How can a helical binder grip a surface of loops, strands and a short helix, where acidic side chains and exposed backbone lie among nonpolar groups? Polar atoms that lose their water need new partners, while nonpolar ones need a close fit. That is the problem posed by this site on a DUF952 domain-containing protein from Acidimicrobiales.

Target sequence: MALDELRPDALYHLASSAEWAEHQAAGEIAPPSLGLEGFVHCSYGRQVAGTVEKHFAGATDLLVLELDPSALGDVALVEEDSYGSGQAFPHAYGPIPVAAVVASVRVR

Starting minibinder, 81 residues: SLALALRIIAEGVNPIAKFYLREGEKGLISHEMFQEVKKRFRERAIPIMEQFLSGKISEDEYRKKLRELAEEAIEEVAREN

Folding the sequences together gives this model.
């Protein structure tokens, strides 16, 4: 699927198929960044192509997980520029329930 | 376990982030202040985490101390700015 076909204002999380299977088994998206940085990295659809090019260029197994922002419960979603790029990205300050995932689409 | 202890610290940052979202809309808390609160919280959480890992405090006590620590850090940074 072409990355430019993603809805520009929809919320996404990038994961390998192995990571997604682990999240489903656990019932939540709680990748290492949650413990190490304090939040889960997300992207709006308009940002995904740039994120893939910059941070996942060599990836051979990559899904975009579309998230329903209203299903994040108590988890704060804060836009921050953690890469120093001049562009703020959505950061989820807690685990994302798997129930918030409304679609999974392979992009690699 | 260390994984649980670290996860609880991360969960403790969420109320700080929620406070930032509410008060940042009002212009009362800058992103720089938010980063400073997070930094103080995480640094001061380490000795509390060590007490939990060594069995000196329960999980409930650990969570309570972290909540109090987050509130203290928020108040300190707000008072300084």
């Amino acid at each position: 699927m072409a990355l430019d076909e993603l809805r520009p204002d929809a919320l996404y999380h990038l994961a390998s198929s192995a990571e997604w299977a682990e999240h489903q088994a656990a019932g939540e998206i709680a990748p290492p960044s949650l413990g190490l940085e304090g939040f889960v990295h997300c992207s709006y659809g308009r940002q995904v192509a740039g994120t893939v090019e910059k941070h996942f260029a060599g990836a051979t197994d990559l899904l975009v997980l579309e998230l329903d922002p209203s299903a994040l419960g108590d988890v704060a979603l804060v836009e921050e520029d953690s890469y120093g790029s001049g562009q703020a990205f959505p950061h989820a300050y807690g685990p994302i329930p798997v129930a918030a995932v409304v679609a999974s689409v392979r992009v690699r | 376990s260390l994984a649980l202890a670290l996860r609880i610290i991360a969960e403790g940052v969420n109320p700080i982030a929620k406070f930032y979202l509410r008060e940042g809309e009002k212009g009362l808390i800058s992103h720089e202040m938010f980063q400073e609160v997070k930094k103080r919280f995480r640094e001061r959480a380490i000795p509390i985490m060590e007490q939990f890992l060594s069995g000196k405090i329960s999980e409930d006590e650990y969570r309570k101390k972290l909540r109090e620590l987050a509130e203290e850090a928020i108040e300190e940074v707000a008072r300084e700015n």

All structures and outcomes here are computed predictions, and none has been checked by experiment.

At the start, the binder's first helix lies against target Leu34, Ala76, Val78 and Tyr93 and forms salt bridges with Glu28 and Asp74. Its second helix meets target Leu36, Glu80 and Tyr93. Each design makes substitutions in the best binder so far, the incumbent, and is compared with it.

What does Val13Leu, in the first helix, do?

Result: It is predicted to strengthen binding, and this design becomes the incumbent. Val13 rests against target Tyr93, whereas Leu13 reaches target Gly38, and binder Leu6 gains a contact with target Gly35. Glycine leaves its backbone accessible, and the longer nonpolar side chain may cover that surface better.

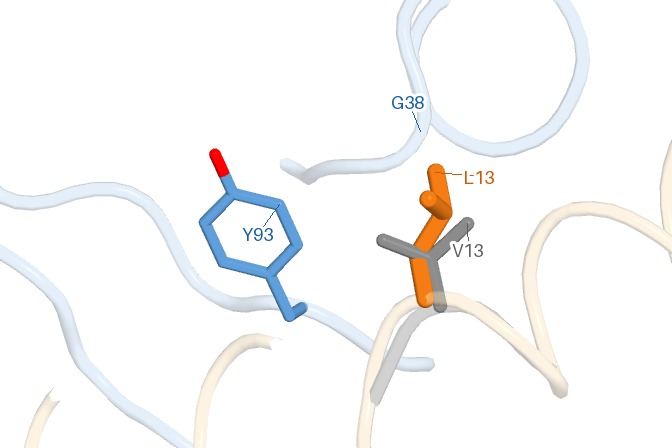
Val13Leu beside target Gly38 and Tyr93, with the old side chain gray, the new one orange and target residues blue. Throughout, dashed lines are the polar contacts of just the one model drawn; some don't hold up in repeat predictions, and the text doesn't count them.

How do Ala10Phe, Asn14Leu and Ala17Tyr fare together in the first helix?

Result: Predicted affinity decreases sharply, and no reliable bound arrangement emerges. In the incumbent, Ala10 touches target Leu34, Ala17 touches Tyr93, and Asn14 hydrogen-bonds to target Asp74 and the backbone of Asp74 and Ala76. Leucine's side chain cannot make those bonds, and the rings may be too bulky, but the effects cannot be separated.

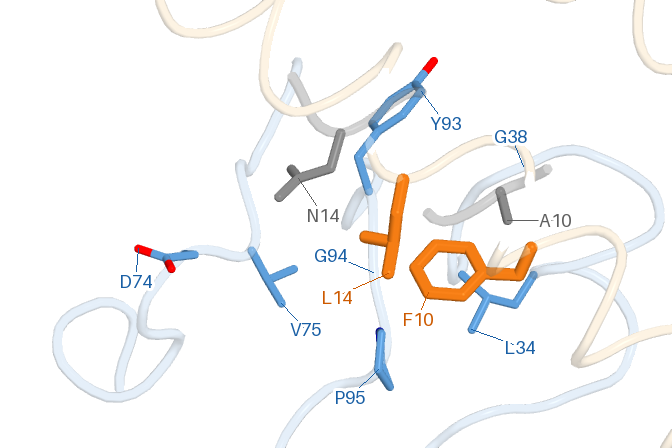
Ala10Phe and Asn14Leu, with target residues including Leu34, Asp74 and Tyr93.

What follows from Ala17Leu alone?

Result: It is predicted to weaken binding greatly. Leucine still touches target Tyr93, but binder Asn14 loses its hydrogen bonds to target Asp74, and binder Arg7 leaves target Leu34. The larger side chain probably wedges the helix away from its other partners.

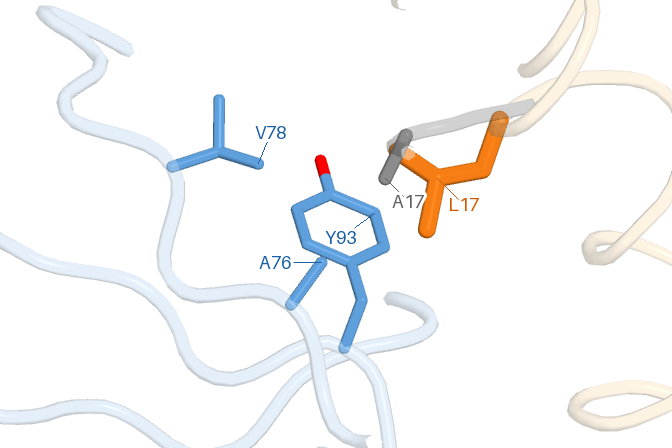
Ala17Leu near target Ala76, Val78 and Tyr93.

What happens with Leu6Tyr and Ala17Pro in the first helix and Gln35Lys in the second?

Result: There is a large decrease in predicted affinity. Tyr6 keeps the contact with target Gly35, Pro17 touches target Ala76 and Val78 as well as Tyr93, and Lys35 gives up a marginal contact with target Glu80. Binder Arg7 parts from target Pro95, Leu13 from Gly38, and Asn14 from the Asp74 backbone. Proline may distort the helix, though its share is not isolated.

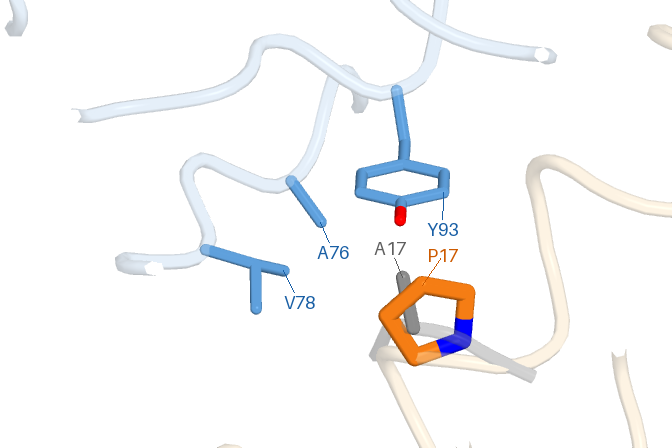
Ala17Pro with target Ala76, Val78 and Tyr93.

How does the binder respond to Ala17Val, Phe34Trp and Gln35Tyr?

Result: Binding is predicted to weaken markedly, and the complex cannot be modelled with confidence. The incumbent's Ala17 and Phe34 both lean on target Tyr93, from different helices, while its Gln35 grazes target Glu80. Enlarging all three may overcrowd this region.

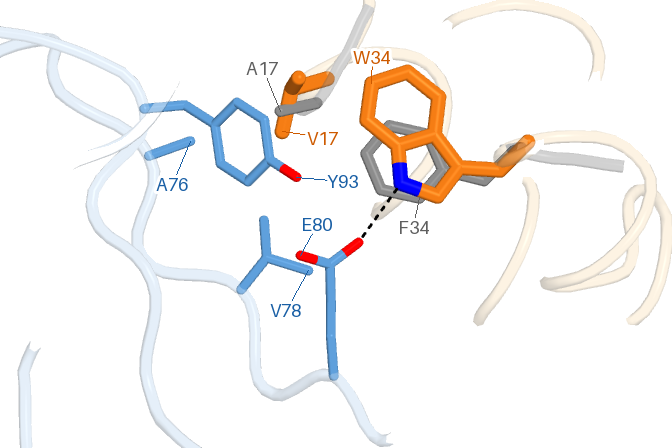
Ala17Val and Phe34Trp near target Ala76, Val78, Glu80 and Tyr93.

What about Ala10Val, Leu13Ala and Phe34Ile?

Result: Predicted affinity drops steeply, leaving the binder's placement uncertain. The original residues touch target Leu34, Gly38 and Tyr93, respectively. All stay nonpolar, so shape may be the issue: alanine lacks leucine's reach, isoleucine lacks a flat ring, and valine branches near the backbone, which suits a helix less well than alanine.

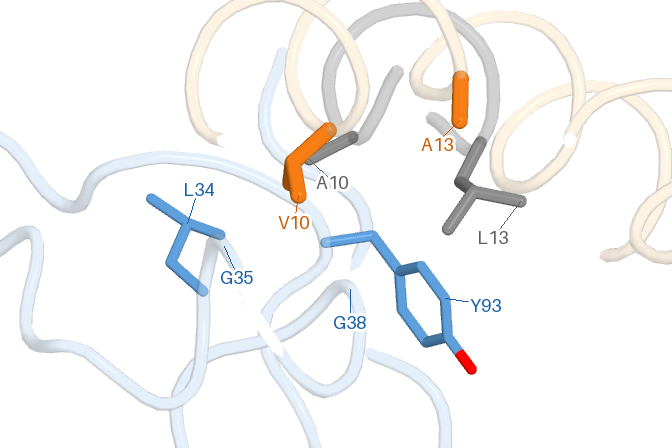
Ala10Val and Leu13Ala with target Leu34, Gly35, Gly38 and Tyr93.

What is the effect of Leu13Glu together with His31Leu and Arg42Glu in the second helix?

Result: The set is predicted to weaken binding severely, with no dependable model of the complex. Previously, Leu13 covers target Gly38, His31 hydrogen-bonds to target Glu80, and Arg42 brushes target Leu36, Glu37 and Gly38. Removing a partner for Glu80 and adding negative charges near an acidic surface could both contribute.

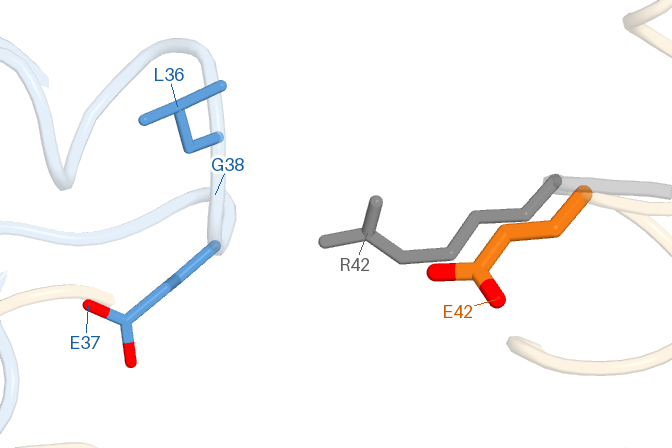
Arg42Glu, overlaid on the incumbent's pose, near target Leu36, Glu37 and Gly38.

What does Glu59Val, in the third helix, do?

Result: Predicted affinity is essentially unchanged, and the incumbent stays. Neither side chain makes lasting contact with the target, which may be why losing the charge matters little.

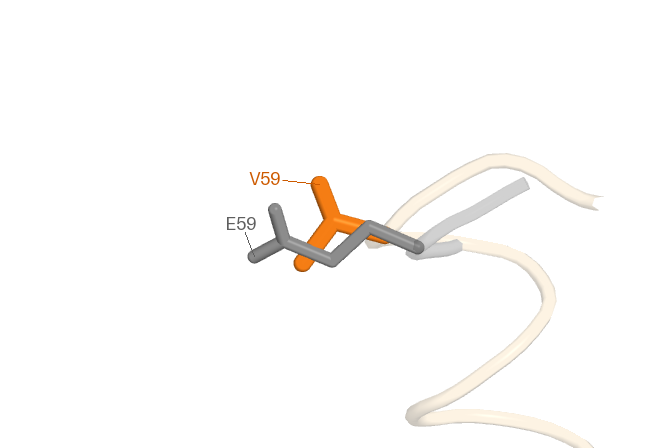
Glu59Val, with no target residue close enough to draw.

How do Ala17Trp, Lys38Tyr and Arg42Lys fare?

Result: Predicted affinity decreases greatly, and no trustworthy binding geometry is found. The incumbent's Lys38, in the second helix, forms a salt bridge with target Glu80 and both touches and hydrogen-bonds to Tyr93. Tyrosine cannot supply that charge, and Trp17 may crowd target Tyr93. Lys42 keeps the charge at a lightly engaged position, but its own effect is unknown.

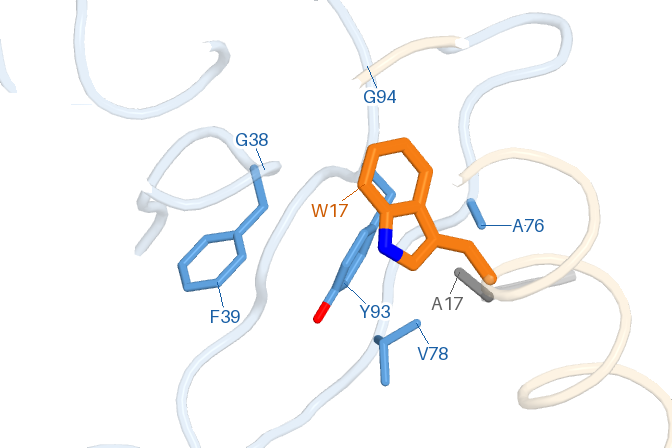
Ala17Trp, overlaid on the incumbent's pose, with target residues including Ala76, Val78 and Tyr93.

What follows from Arg7Ile, Phe34Met and Lys38Leu?

Result: Much weaker binding is predicted, without a convincing bound structure. These substitutions remove the charges that pair binder Arg7 with target Glu28 and binder Lys38 with target Glu80, along with a ring that meets target Tyr93. Nonpolar replacements probably cannot compensate, although no single substitution can be blamed.

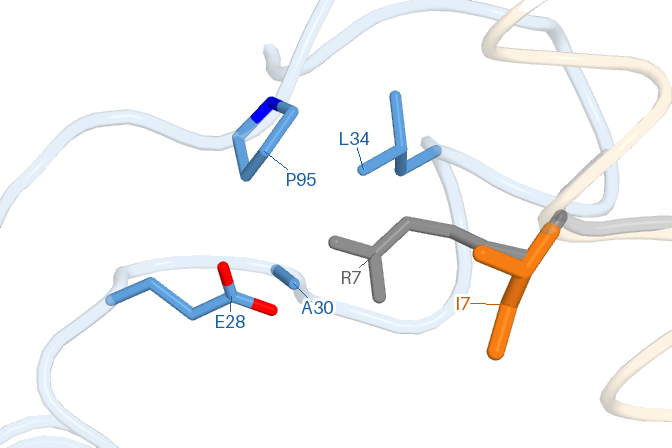
Arg7Ile, overlaid on the incumbent's pose, near target Glu28, Ala30, Leu34 and Pro95.

What happens with Ile74Ala in the third helix?

Result: Predicted binding stays about level, so the substitution is not kept. This position has no persistent target contact with either the larger or the smaller side chain.

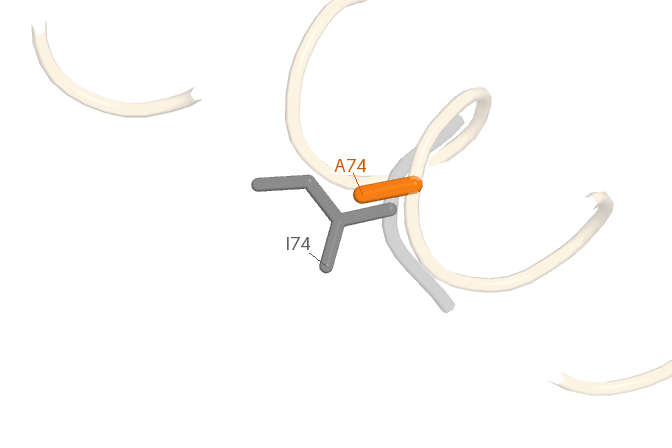
Ile74Ala, with no target residue within drawing range.

How does the binder respond to Leu13Asn?

Result: Predicted affinity decreases. Asn13 lies against target Tyr93 instead of Gly38, and binder Leu6 loses target Gly35. This resembles the starting arrangement with valine, suggesting that leucine's combination of length and nonpolar character suits the position better than either alternative.

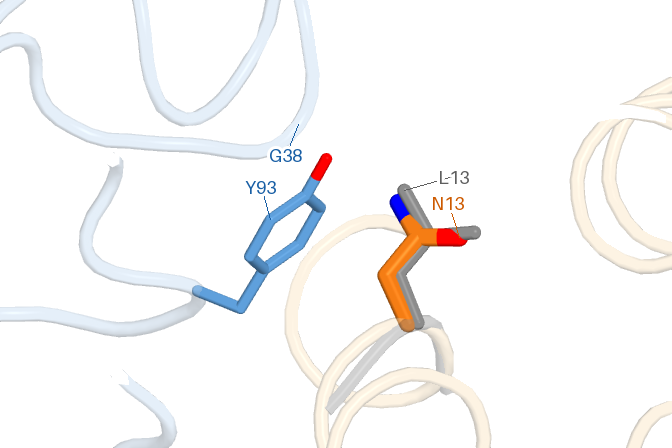
Leu13Asn beside target Gly38 and Tyr93.

What is the effect of Ala10Leu, Phe34His and Lys38Asn?

Result: Together they are predicted to weaken binding substantially. Leu10 touches target Gly35 as well as Leu34, His34 keeps target Tyr93 and hydrogen-bonds to Glu80, and binder Arg42 gains a hydrogen bond to the target's Gly35 backbone. However, Asn38 only skims target Tyr93, losing lysine's salt bridge and hydrogen bond. Binder Leu6 also leaves target Gly35, and Arg7 leaves target Leu34 and Pro95. The new contacts apparently do not repay these losses.

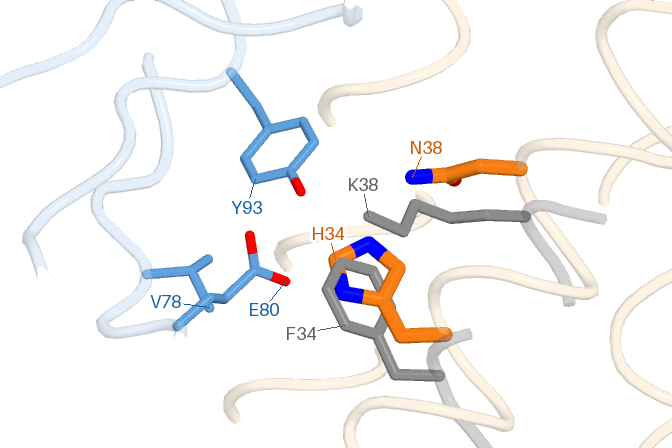
Phe34His and Lys38Asn with target Val78, Glu80 and Tyr93.

What about Pro15Val and Gly24Ala in the first helix and Arg44Gln in the second?

Result: Predicted affinity increases, and all three pass into the new incumbent. None of these positions steadily touches the target before or after, and binder Leu13 even loses its contact with target Gly38, so contacts do not explain the gain. Replacing proline and glycine, both poor helix formers, may steady the first helix, but no substitution is tested alone.

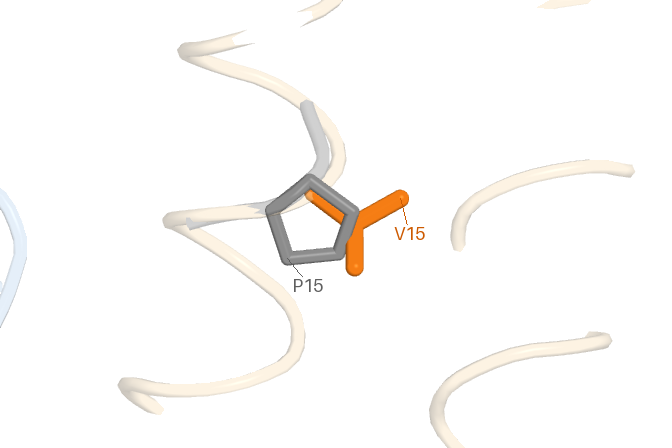
Pro15Val, with no target residue near enough to show.

How do Arg7Met, Ala17Asp and Arg42Gln fare?

Result: Predicted affinity falls far below the new incumbent's, and the binder cannot be placed reliably. Methionine cannot keep Arg7's salt bridge with target Glu28, and aspartate brings charge where Ala17 meets target Tyr93. Glutamine may also miss the target's Glu37 backbone, to which Arg42 hydrogen-bonds in the incumbent. Any of these could contribute.

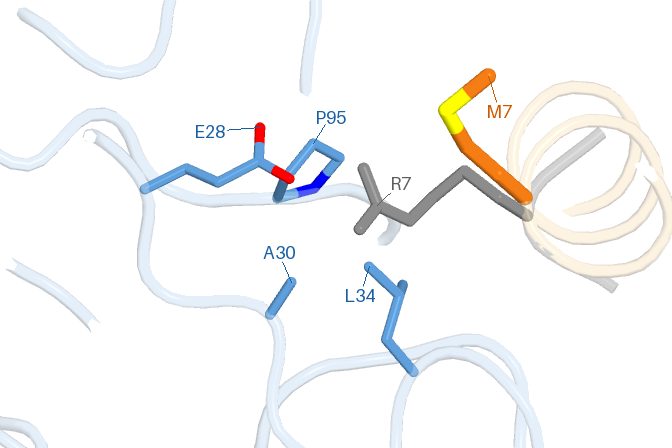
Arg7Met, overlaid on the incumbent's pose, near target Glu28, Ala30, Leu34 and Pro95.

What follows from Gly12Ala in the first helix with Lys64Arg and Ile74Ala in the third?

Result: There is little change in predicted affinity, and the incumbent is retained. None of the old or new residues holds a contact with the target. Replacing a helical glycine brings no evident benefit in this combination.

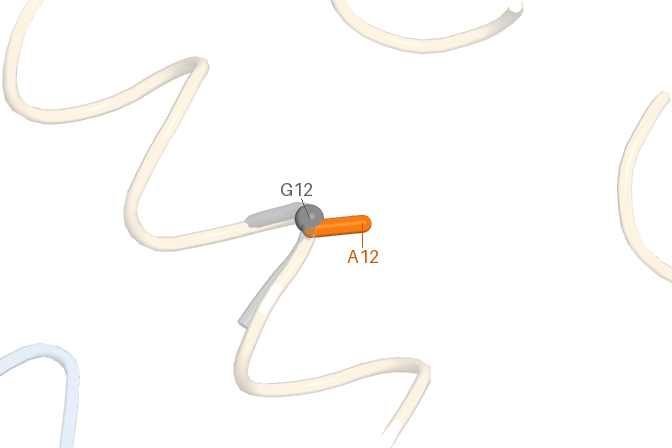
Gly12Ala, with no target residue close enough to appear.

The best design overall carries Val13Leu, Pro15Val, Gly24Ala and Arg44Gln. It is predicted to bind more strongly than the start, and its interface is modelled with confidence.

Final sequence: SLALALRIIAEGLNVIAKFYLREAEKGLISHEMFQEVKKRFREQAIPIMEQFLSGKISEDEYRKKLRELAEEAIEEVAREN

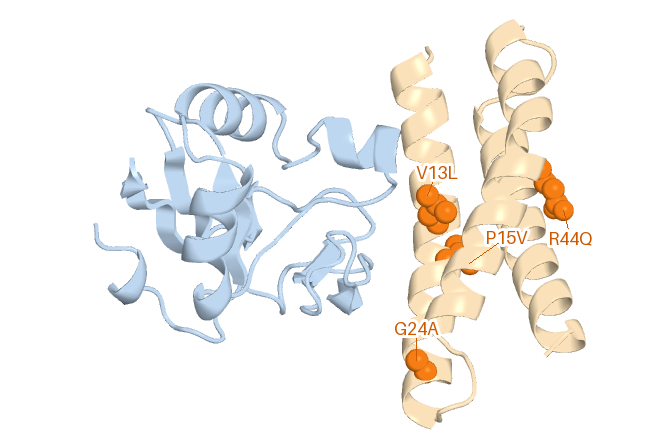
The final complex, with the target pale blue, the binder pale orange and side chains that differ from the start as orange spheres.

For this target, the predictions favor a close nonpolar fit bordered by partners for its acidic groups. Positive side chains pair binder Arg7 with target Glu28, Lys18 with Asp74, and Lys38 with Glu80. Binder His31 and Gln35 add hydrogen bonds to target Glu80, while Asn14 bonds to target Asp74 and nearby backbone, and Arg42 to the Glu37 backbone. On the nonpolar side, binder Leu6 and Ala10 cover target Gly35 and Leu34, binder Tyr20 and Leu21 cover target Val78, and binder Ala17 and the ring of Phe34 meet target Tyr93. Most of these preferences rest on modelled contacts or combined substitutions.

The most direct evidence favors a small alanine at binder position 17 and leucine at 13, even though that leucine has no steady target contact in the final model. Residues away from the interface can also matter, possibly by supporting the helices. The predictions argue against bulk at position 17 and, less directly, against enlarging Ala10, replacing Phe34, adding acidic residues to the binding face, or giving up the salt bridges and hydrogen bonds of Arg7, Asn14 and Lys38.